The target is the photosystem reaction center subunit H of Sphingomonas oleivorans, and the binder is a nanobody. The site combines strand and helix residues with an exposed loop rich in glycine and greasy side chains.

Target sequence: MPTDAPSAPPPSAPSHATKPTSRLVASDRVEGAAVYARDGHKLGTVRSFIIDRISGQIVFVVMSVGGFLGLGQKYHPLPWDMLAYDEFKDGYVINFDLDMLHGSPSYRPDDAPEFDEAYGQRIATYYMPSRKADY

Starting nanobody: QVQLQESGGGLVQAGGSLRLSCAASGYISPLYIVGWYRQAPGKEREFVAAIFYYGETEYADSVKGRFTISRDNAKNTVYLQMNSLKPEDTAVYYCAAQPTPDSPDDYWGQGTQVTVSS

The two are predicted to dock like this:
């Protein structure tokens, strides 16, 4: 009879305690990261993520713009796949024309919407032309 | 070093209009945010309107539909068009700017008086 099942070795520390890789990054390195337009201008910073609780996938990134004594501060939910990491900037570059931020779904911190399926679809639909234009 | 100079203030009757200007110097790129604040005697300074370099605007609820912020990139100047003025709009109006999103300092003009008589 084989004896006791061998004890599992102690678990190793999760990989997020190490330097980021091309596929993995710790969330606290993304929060606060700069967001840039394609022309190099800084637009704002990553404030938070909107995560699908069932799948665990990040659906949106909330970019904070403004915040100068409450002057013009707004939050812009962006589809996660519309941001590309740039190692040299140590930040994210938007993958759509900058003019699209004008008029995009956004909200003030004190007037946040419910993040339900309808709101998510509104954001996704707004950015749909930019995805097709990449063709 | 950004320097801001407001102009266009004055005395106007209720229902009238004024256009304020904020000319920026000492900075060669578009300013990230330019905005207007106002302060009436005995009150705290309050936000009025802002414009981002990519054209998005924000307004205080008390001025929506009456005030319009705009910019002229060629003159490096931001305007506040104030229509349908009310006595409660009486205040010193200040231009303020944040040159970049991570700028540690705010830049303020000296202010221009707007007085709306009934």
């Amino acid at each position: 009879m084989p004896t006791d099942a061998p004890s599992a070795p102690p678990p190793s520390a999760p990989s997020h305690a190490t330097k980021p890789t091309s596929r993995l990054v710790a969330s606290d390195r993304v929060e606060g990261a700069a967001v840039y337009a394609r022309d190099g201008h800084k637009l704002g910073t990553v404030r938070s993520f909107i995560i699908d609780r069932i799948s665990g996938q990040i659906v949106f990134v909330v970019m904070s713009v403004g915040g100068f004594l409450g002057l013009g501060q707004k939050y812009h939910p962006l589809p996660w796949d519309m941001l590309a990491y740039d190692e040299f900037k140590d930040g994210y570059v938007i993958n759509f024309d900058l003019d699209m931020l004008h008029g995009s779904p956004s909200y003030r911190p004190d007037d946040a919407p419910e993040f339900d399926e309808a709101y998510g679809q509104r954001i996704a639909t707004y950015y749909m032309p930019s995805r097709k234009a990449d063709y | 070093q950004v320097q801001l100079q407001e102009s266009g203030g004055g005395l106007v009757q209720a229902g009238g209009s004024l256009r304020l200007s904020c000319a920026a110097s000492g900075y060669i790129s578009p300013l990230y945010i330019v905005g207007w604040y106002r302060q009436a005697p005995g009150k705290e300074r309050e936000f009025v309107a802002a414009i981002f370099y990519y054209g998005e605007t924000e307004y205080a609820d008390s001025v929506k539909g009456r005030f319009t912020i705009s910019r002229d990139n060629a003159k490096n100047t931001v305007y506040l068009q104030m229509n349908s003025l009310k006595p409660e709009d009486t205040a010193v109006y200040y231009c303020a700017a944040q040159p970049t999103p991570d700028s540690p300092d705010d830049y303020w003009g000296q202010g221009t008086q707007v007085t709306v008589s009934s």

Residues are numbered sequentially along each chain, without antibody numbering. On the target, the loop runs from Gly66 to Leu71 and includes Phe68 and Leu69. Leu43, Val65, Leu98 and Leu101 offer more hydrophobic surface, while His41, Lys42, Lys74, His76 and His102 offer polar partners.

Every structure and binding outcome here is computed, not measured in a lab. Each trial makes one or more swaps in the incumbent, the best nanobody so far.

## Trial 1: E58Q, A96Y, Q98W

The binder's Glu58, in CDR2, forms a salt bridge with the target's Lys74. In CDR3, Ala96 grazes the target's Phe68 and Gln98 rests against it. The predicted change in binding is a decrease.

The variant has no reliable docked position. Losing the charge pair or crowding Phe68 with two large rings could each be responsible.

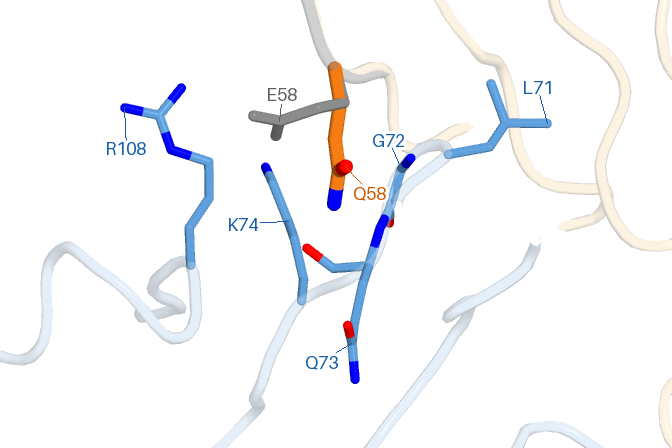
E58Q overlaid on the earlier pose near Leu71 and Lys74, with the old side chain gray, the new one orange and target residues blue. Each close-up shows one of several predicted models, with close polar atoms joined by dashes; the discussion ignores those that don't recur across predictions.

## Trial 2: G55T, E58W

Gly55, in CDR2, hydrogen-bonds through its backbone to the target's His102, and Glu58 pairs with Lys74. Modelled binding shows a loss relative to the incumbent.

The placement is uncertain. Threonine may restrict a turn that suits glycine, and tryptophan cannot form the salt bridge.

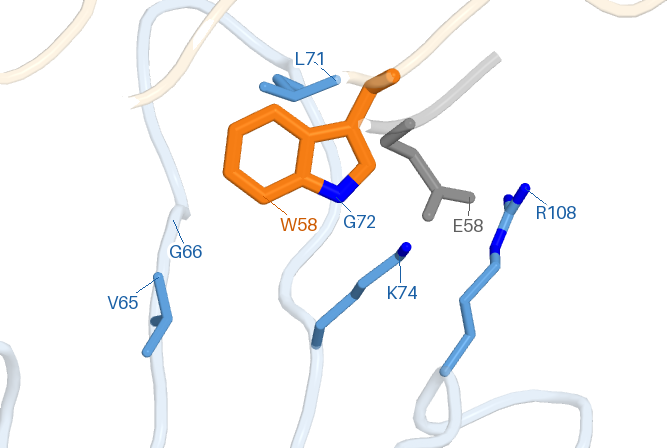
E58W with the target's Val65, Leu71 and Lys74.

## Trial 3: Y54H, D106N

Tyr54, in CDR2, leans on the target's Leu98 and Leu101, while Asp106, in CDR3, lies against Phe68. Set against the incumbent, this variant is a weaker predicted binder.

No dependable pose emerges. Histidine may cover the leucines poorly, though its effect cannot be separated here from that of Asn106.

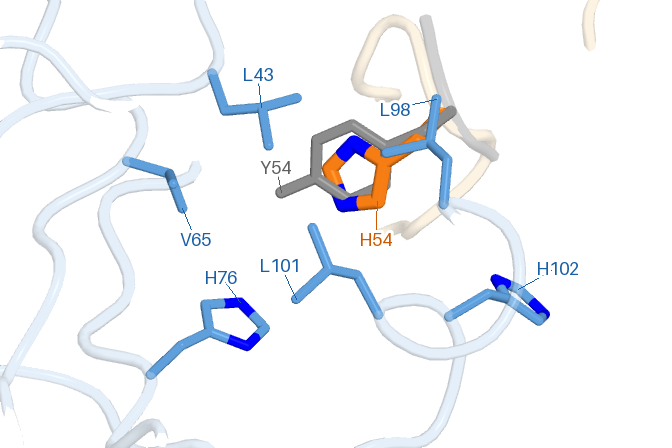
Y54H overlaid on the earlier pose near the target's Leu98 and Leu101.

## Trial 4: S29D, E56Q

Ser29, in CDR1, has no steady contact. Glu56, in CDR2, makes a salt bridge with the target's Lys74, a hydrogen bond to His76 and a backbone hydrogen bond to His102. The modelled grip tightens, and both swaps join the incumbent.

Gln56 hydrogen-bonds to the target's Lys74 and Ser106 and to the backbone of Leu101, His102 and Ser104. Asp29 brushes His41, while the binder's Trp108 loses touch with Leu69. An amide both donates and accepts hydrogen bonds, which may suit this polar patch, but neither swap is tested alone.

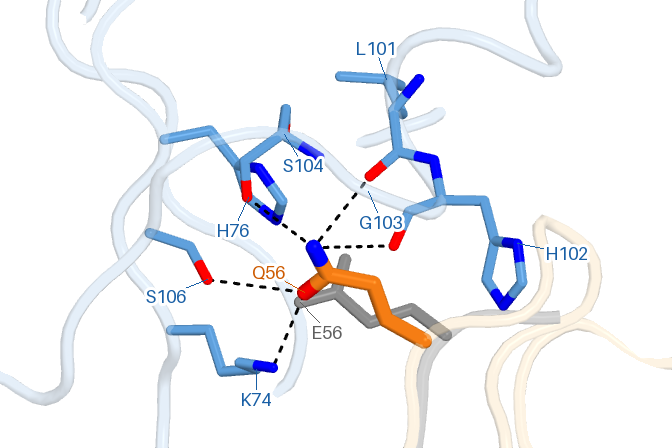
E56Q among the target's Lys74, His76, His102 and Ser106.

## Trial 5: Y53N, Q56Y

Tyr53, in CDR2, covers the target's His41, Leu43 and Leu98, and Gln56 holds the network just described. Predicted affinity after these swaps is sharply reduced.

The variant finds no convincing fit. Asparagine offers little hydrophobic surface, and tyrosine probably cannot reproduce the amide's bonds.

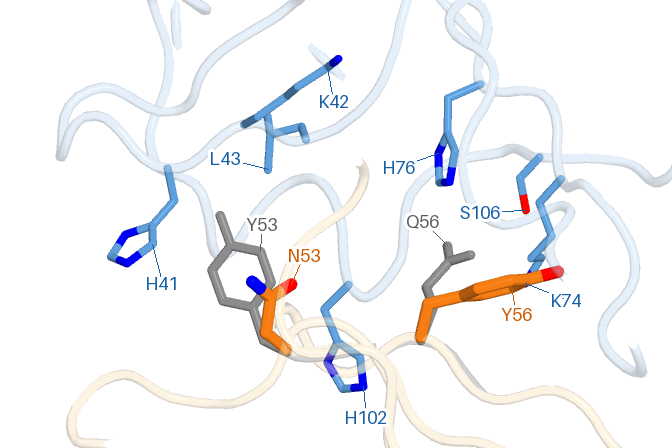
Q56Y and Y53N overlaid on the earlier pose near the target's His41, Leu43, Lys74 and His102.

## Trial 6: Y54H

In the current incumbent, Tyr54 touches the target's Leu98 and Leu101 and also hydrogen-bonds to His76. The takeaway is that computed binding deteriorates badly.

With no trustworthy pose after a single swap, position 54 clearly matters to the prediction. A smaller, more polar ring likely serves this greasy patch poorly.

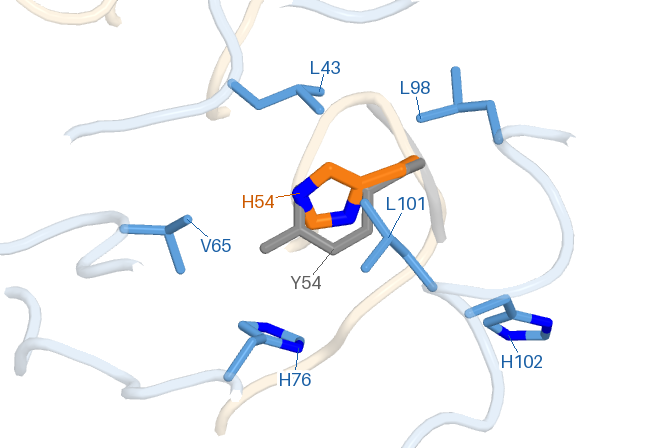
Y54H overlaid on the earlier pose beside the target's His76, Leu98 and Leu101.

## Trial 7: Y54W

The same Tyr54, with its contacts to the target's His76, Leu98 and Leu101, becomes tryptophan. The predicted change in binding is a large increase, and Trp54 is carried forward.

Trp54 keeps both leucines and reaches the target's Leu43 and Val65, so its broad ring probably fills the patch better. The binder's Tyr37 adds contact with Leu69 and a hydrogen bond to the Phe68 backbone. Gln56 gains a bond to His76 but gives up those to Lys74 and the Leu101 and His102 backbone, suggesting they are dispensable.

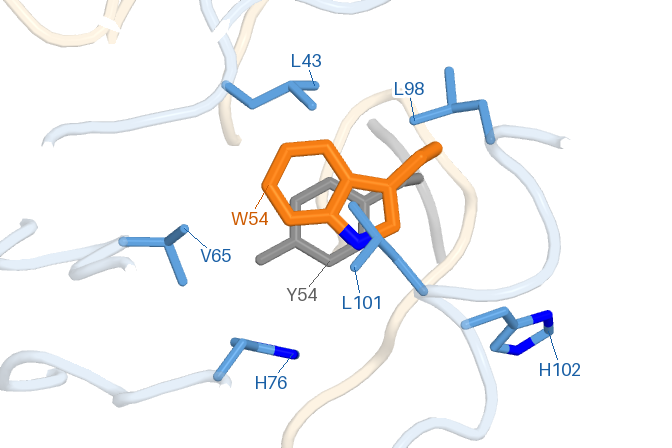
Y54W with the target's Leu43, Val65, Leu98 and Leu101.

## Trial 8: G35N, Y53D, E58Y

Gly35, in CDR1, skims the target's Phe68. Tyr53 covers His41, Leu43 and Leu98, while Glu58 lies against Leu71 and pairs with Lys74. Modelled binding shows a heavy loss against the incumbent.

The docking is unreliable. Crowding near Phe68, a charge beside leucines and a missing salt bridge are all plausible causes.

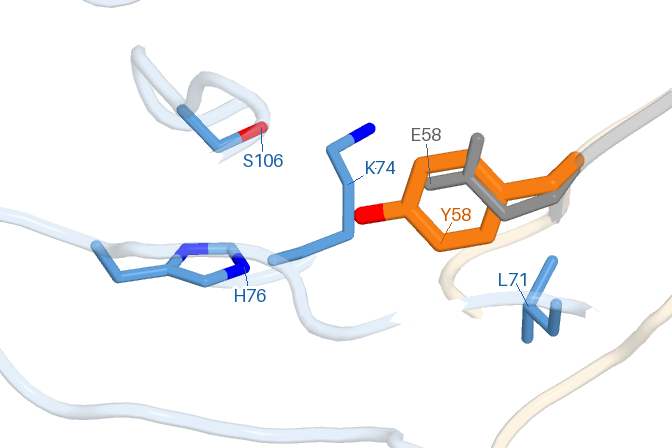
E58Y overlaid on the earlier pose near the target's Leu71 and Lys74.

## Trial 9: P30I, W54L

Pro30, in CDR1, only grazes the target's His41, whereas Trp54 spans the hydrophobic patch. Compared with the incumbent, this is a far weaker predicted binder.

No pose is well supported. Leucine is greasy but may be too small to replace tryptophan, although Ile30 could also contribute.

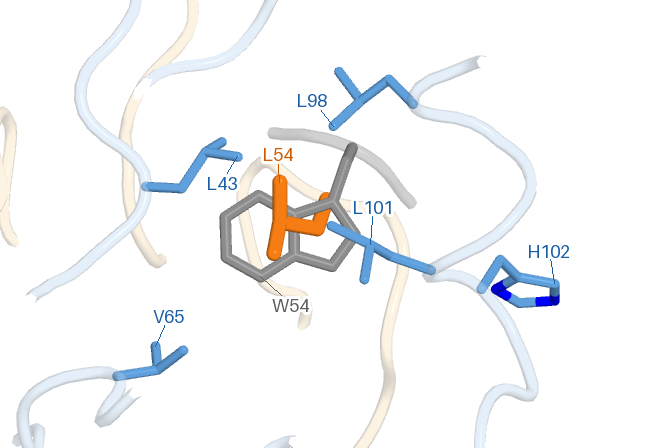
W54L with the target's Leu43, Val65, Leu98 and Leu101.

## Trial 10: A97P

Ala97, at the base of CDR3, makes slight contact with the target's Phe68. The computed grip loosens dramatically.

The variant cannot be placed with confidence, which so small a contact does not explain. Proline lacks a backbone NH and may distort the strand leading into CDR3.

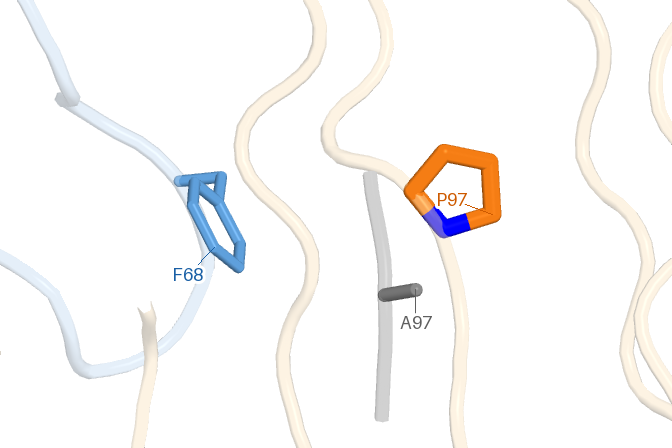
A97P beside the target's Phe68.

## Trial 11: D106T

Asp106 now rests against both Phe68 and Leu69 of the target. Predicted affinity is essentially unchanged, and the incumbent stays.

Thr106 only brushes Phe68, and the binder's Tyr37 loses its bond to that residue's backbone. Neither that bond nor a negative charge at 106 seems essential.

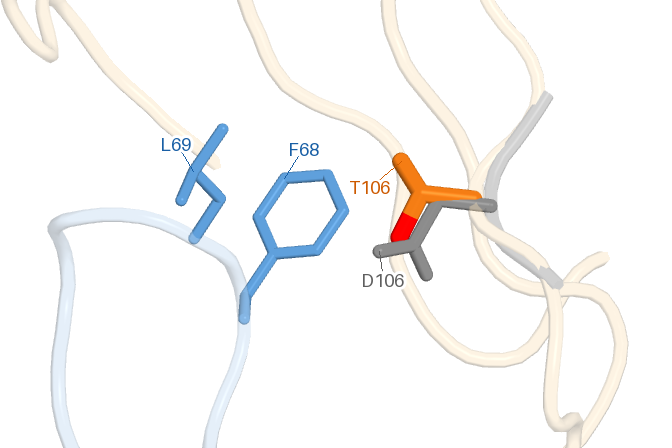
D106T with the target's Phe68 and Leu69.

## Trial 12: D29Q, G35A, A97F

Asp29 lightly touches the target's His41, as Gly35 and Ala97 do Phe68. The upshot is that modelled binding deteriorates.

Ala35 now sits against Phe68, but Gln29 and Phe97 remain marginal contacts. The binder's Phe52 gains Leu71, and Tyr37 loses its Phe68 backbone bond. These shifts do not clearly explain the loss.

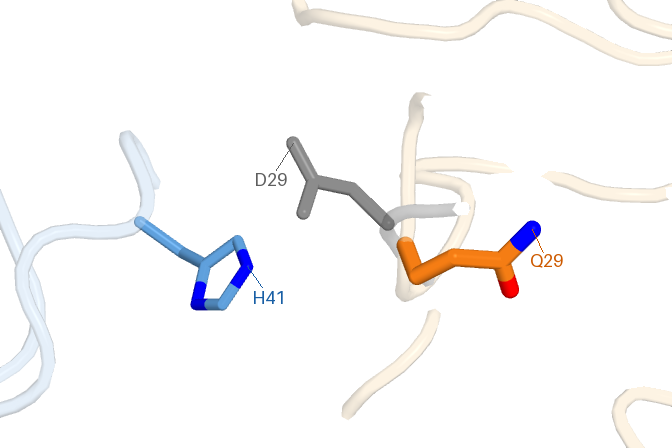
D29Q beside the target's His41.

## Trial 13: Y53R, D102Y

Tyr53 contacts the target's His41, Leu43 and Leu98, and Asp102, in CDR3, forms a salt bridge with Lys42. The predicted change in binding is a steep decrease.

There is no credible pose. The swaps remove an acid and add a positive charge near Lys42, which may make the surfaces electrostatically mismatched.

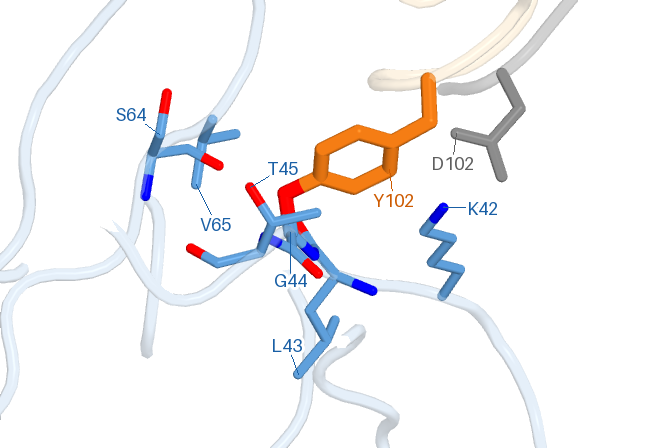
D102Y with the target's Lys42, Leu43 and Val65.

## Trial 14: P30I, Y53L, D106Y

Pro30 skims the target's His41, Tyr53 covers His41, Leu43 and Leu98, and Asp106 meets Phe68 and Leu69. Modelled binding shows a gain over the incumbent, and all three swaps are kept.

Tyr106 lies against Phe68 and Leu69 and hydrogen-bonds to the backbone of Gly67 and Leu69. Ile30 stays peripheral, and Leu53 retains only His41. Elsewhere in the binder, Asp29 bonds to His41, Phe47 gains Gly70 and Phe52 gains Leu71, while Tyr37 loses its Phe68 backbone bond.

Tyrosine's ring and hydroxyl plausibly suit a greasy loop with exposed backbone, though no swap can take sole credit. Ile30 being tolerated here points to Leu54 as the likelier problem in trial 9.

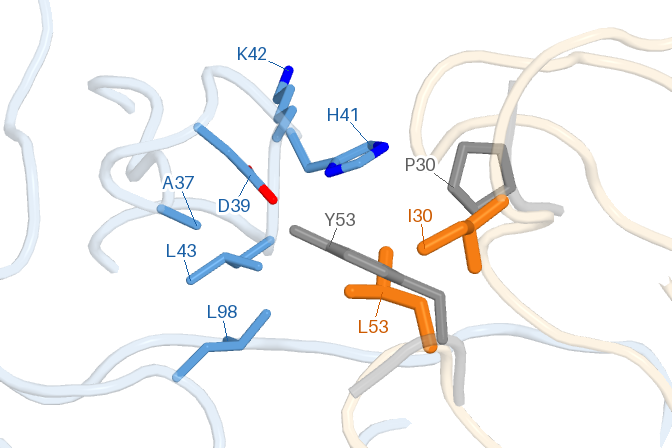
Y53L and P30I near the target's His41, Leu43 and Leu98.

## Trial 15: F52L, G55N, E58Y

Phe52, in CDR2, touches the target's Val65, Gly66 and Leu71. Gly55 bonds to His102, and Glu58 contacts Leu71 and pairs with Lys74. Next to the incumbent, this variant is a weaker predicted binder.

Leu52 and Asn55 make only faint contact, and Tyr58 keeps both neighbors without the salt bridge. The binder's Tyr32 and Gln56 lose hydrogen bonds to the Gly66 backbone and His76, respectively. New contacts from Leu53 to Leu98 and Gln56 to His102 apparently fail to compensate.

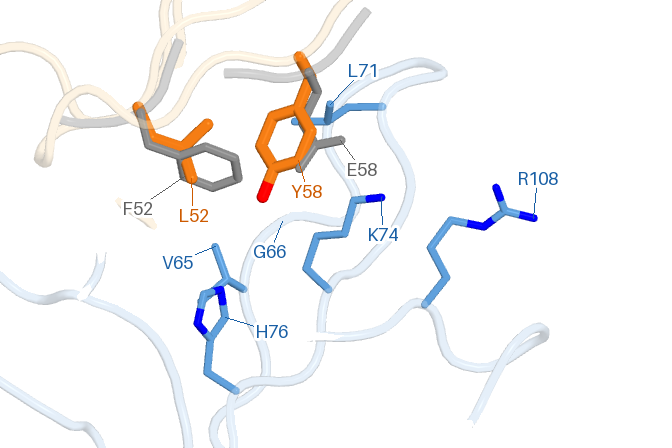
E58Y and F52L with the target's Val65, Gly66, Leu71 and Lys74.

## What this target wants

The best design comes from trial 14 and carries S29D, P30I, Y53L, Y54W, E56Q and D106Y. It has a confidently modelled interface and is predicted to bind far better than the start.

Final nanobody: QVQLQESGGGLVQAGGSLRLSCAASGYIDILYIVGWYRQAPGKEREFVAAIFLWGQTEYADSVKGRFTISRDNAKNTVYLQMNSLKPEDTAVYYCAAQPTPDSPDYYWGQGTQVTVSS

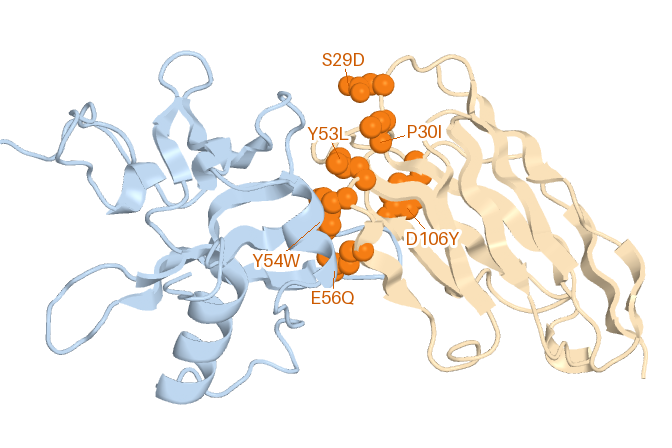
The final complex, with the target pale blue, the binder pale orange and side chains that differ from the start as orange spheres.

The clearest preference in the predictions is a large aromatic at binder position 54, with tryptophan spanning the target's Leu43, Val65, Leu98 and Leu101. They also favor aromatics along the target's Gly66 to Leu71 loop: Tyr32, Tyr37 and Tyr106 bond to its backbone, while Phe47 and Phe52 cover Leu71.

Around that core, the favored design has Gln56 bonding to the target's His76, Asp29 to His41, and Gly55 to His102 through its backbone. The binder's Glu58 and Asp102 pair with Lys74 and Lys42. Every variant replacing either acid fares worse, though always alongside other swaps.

The predictions argue most directly against histidine at binder position 54 and proline at 97. With less certainty, they also discourage leucine at 54, polar or charged replacements at 53, any side chain at 55, and extra bulk at 35, 96, 97 or 98 beside the target's Phe68.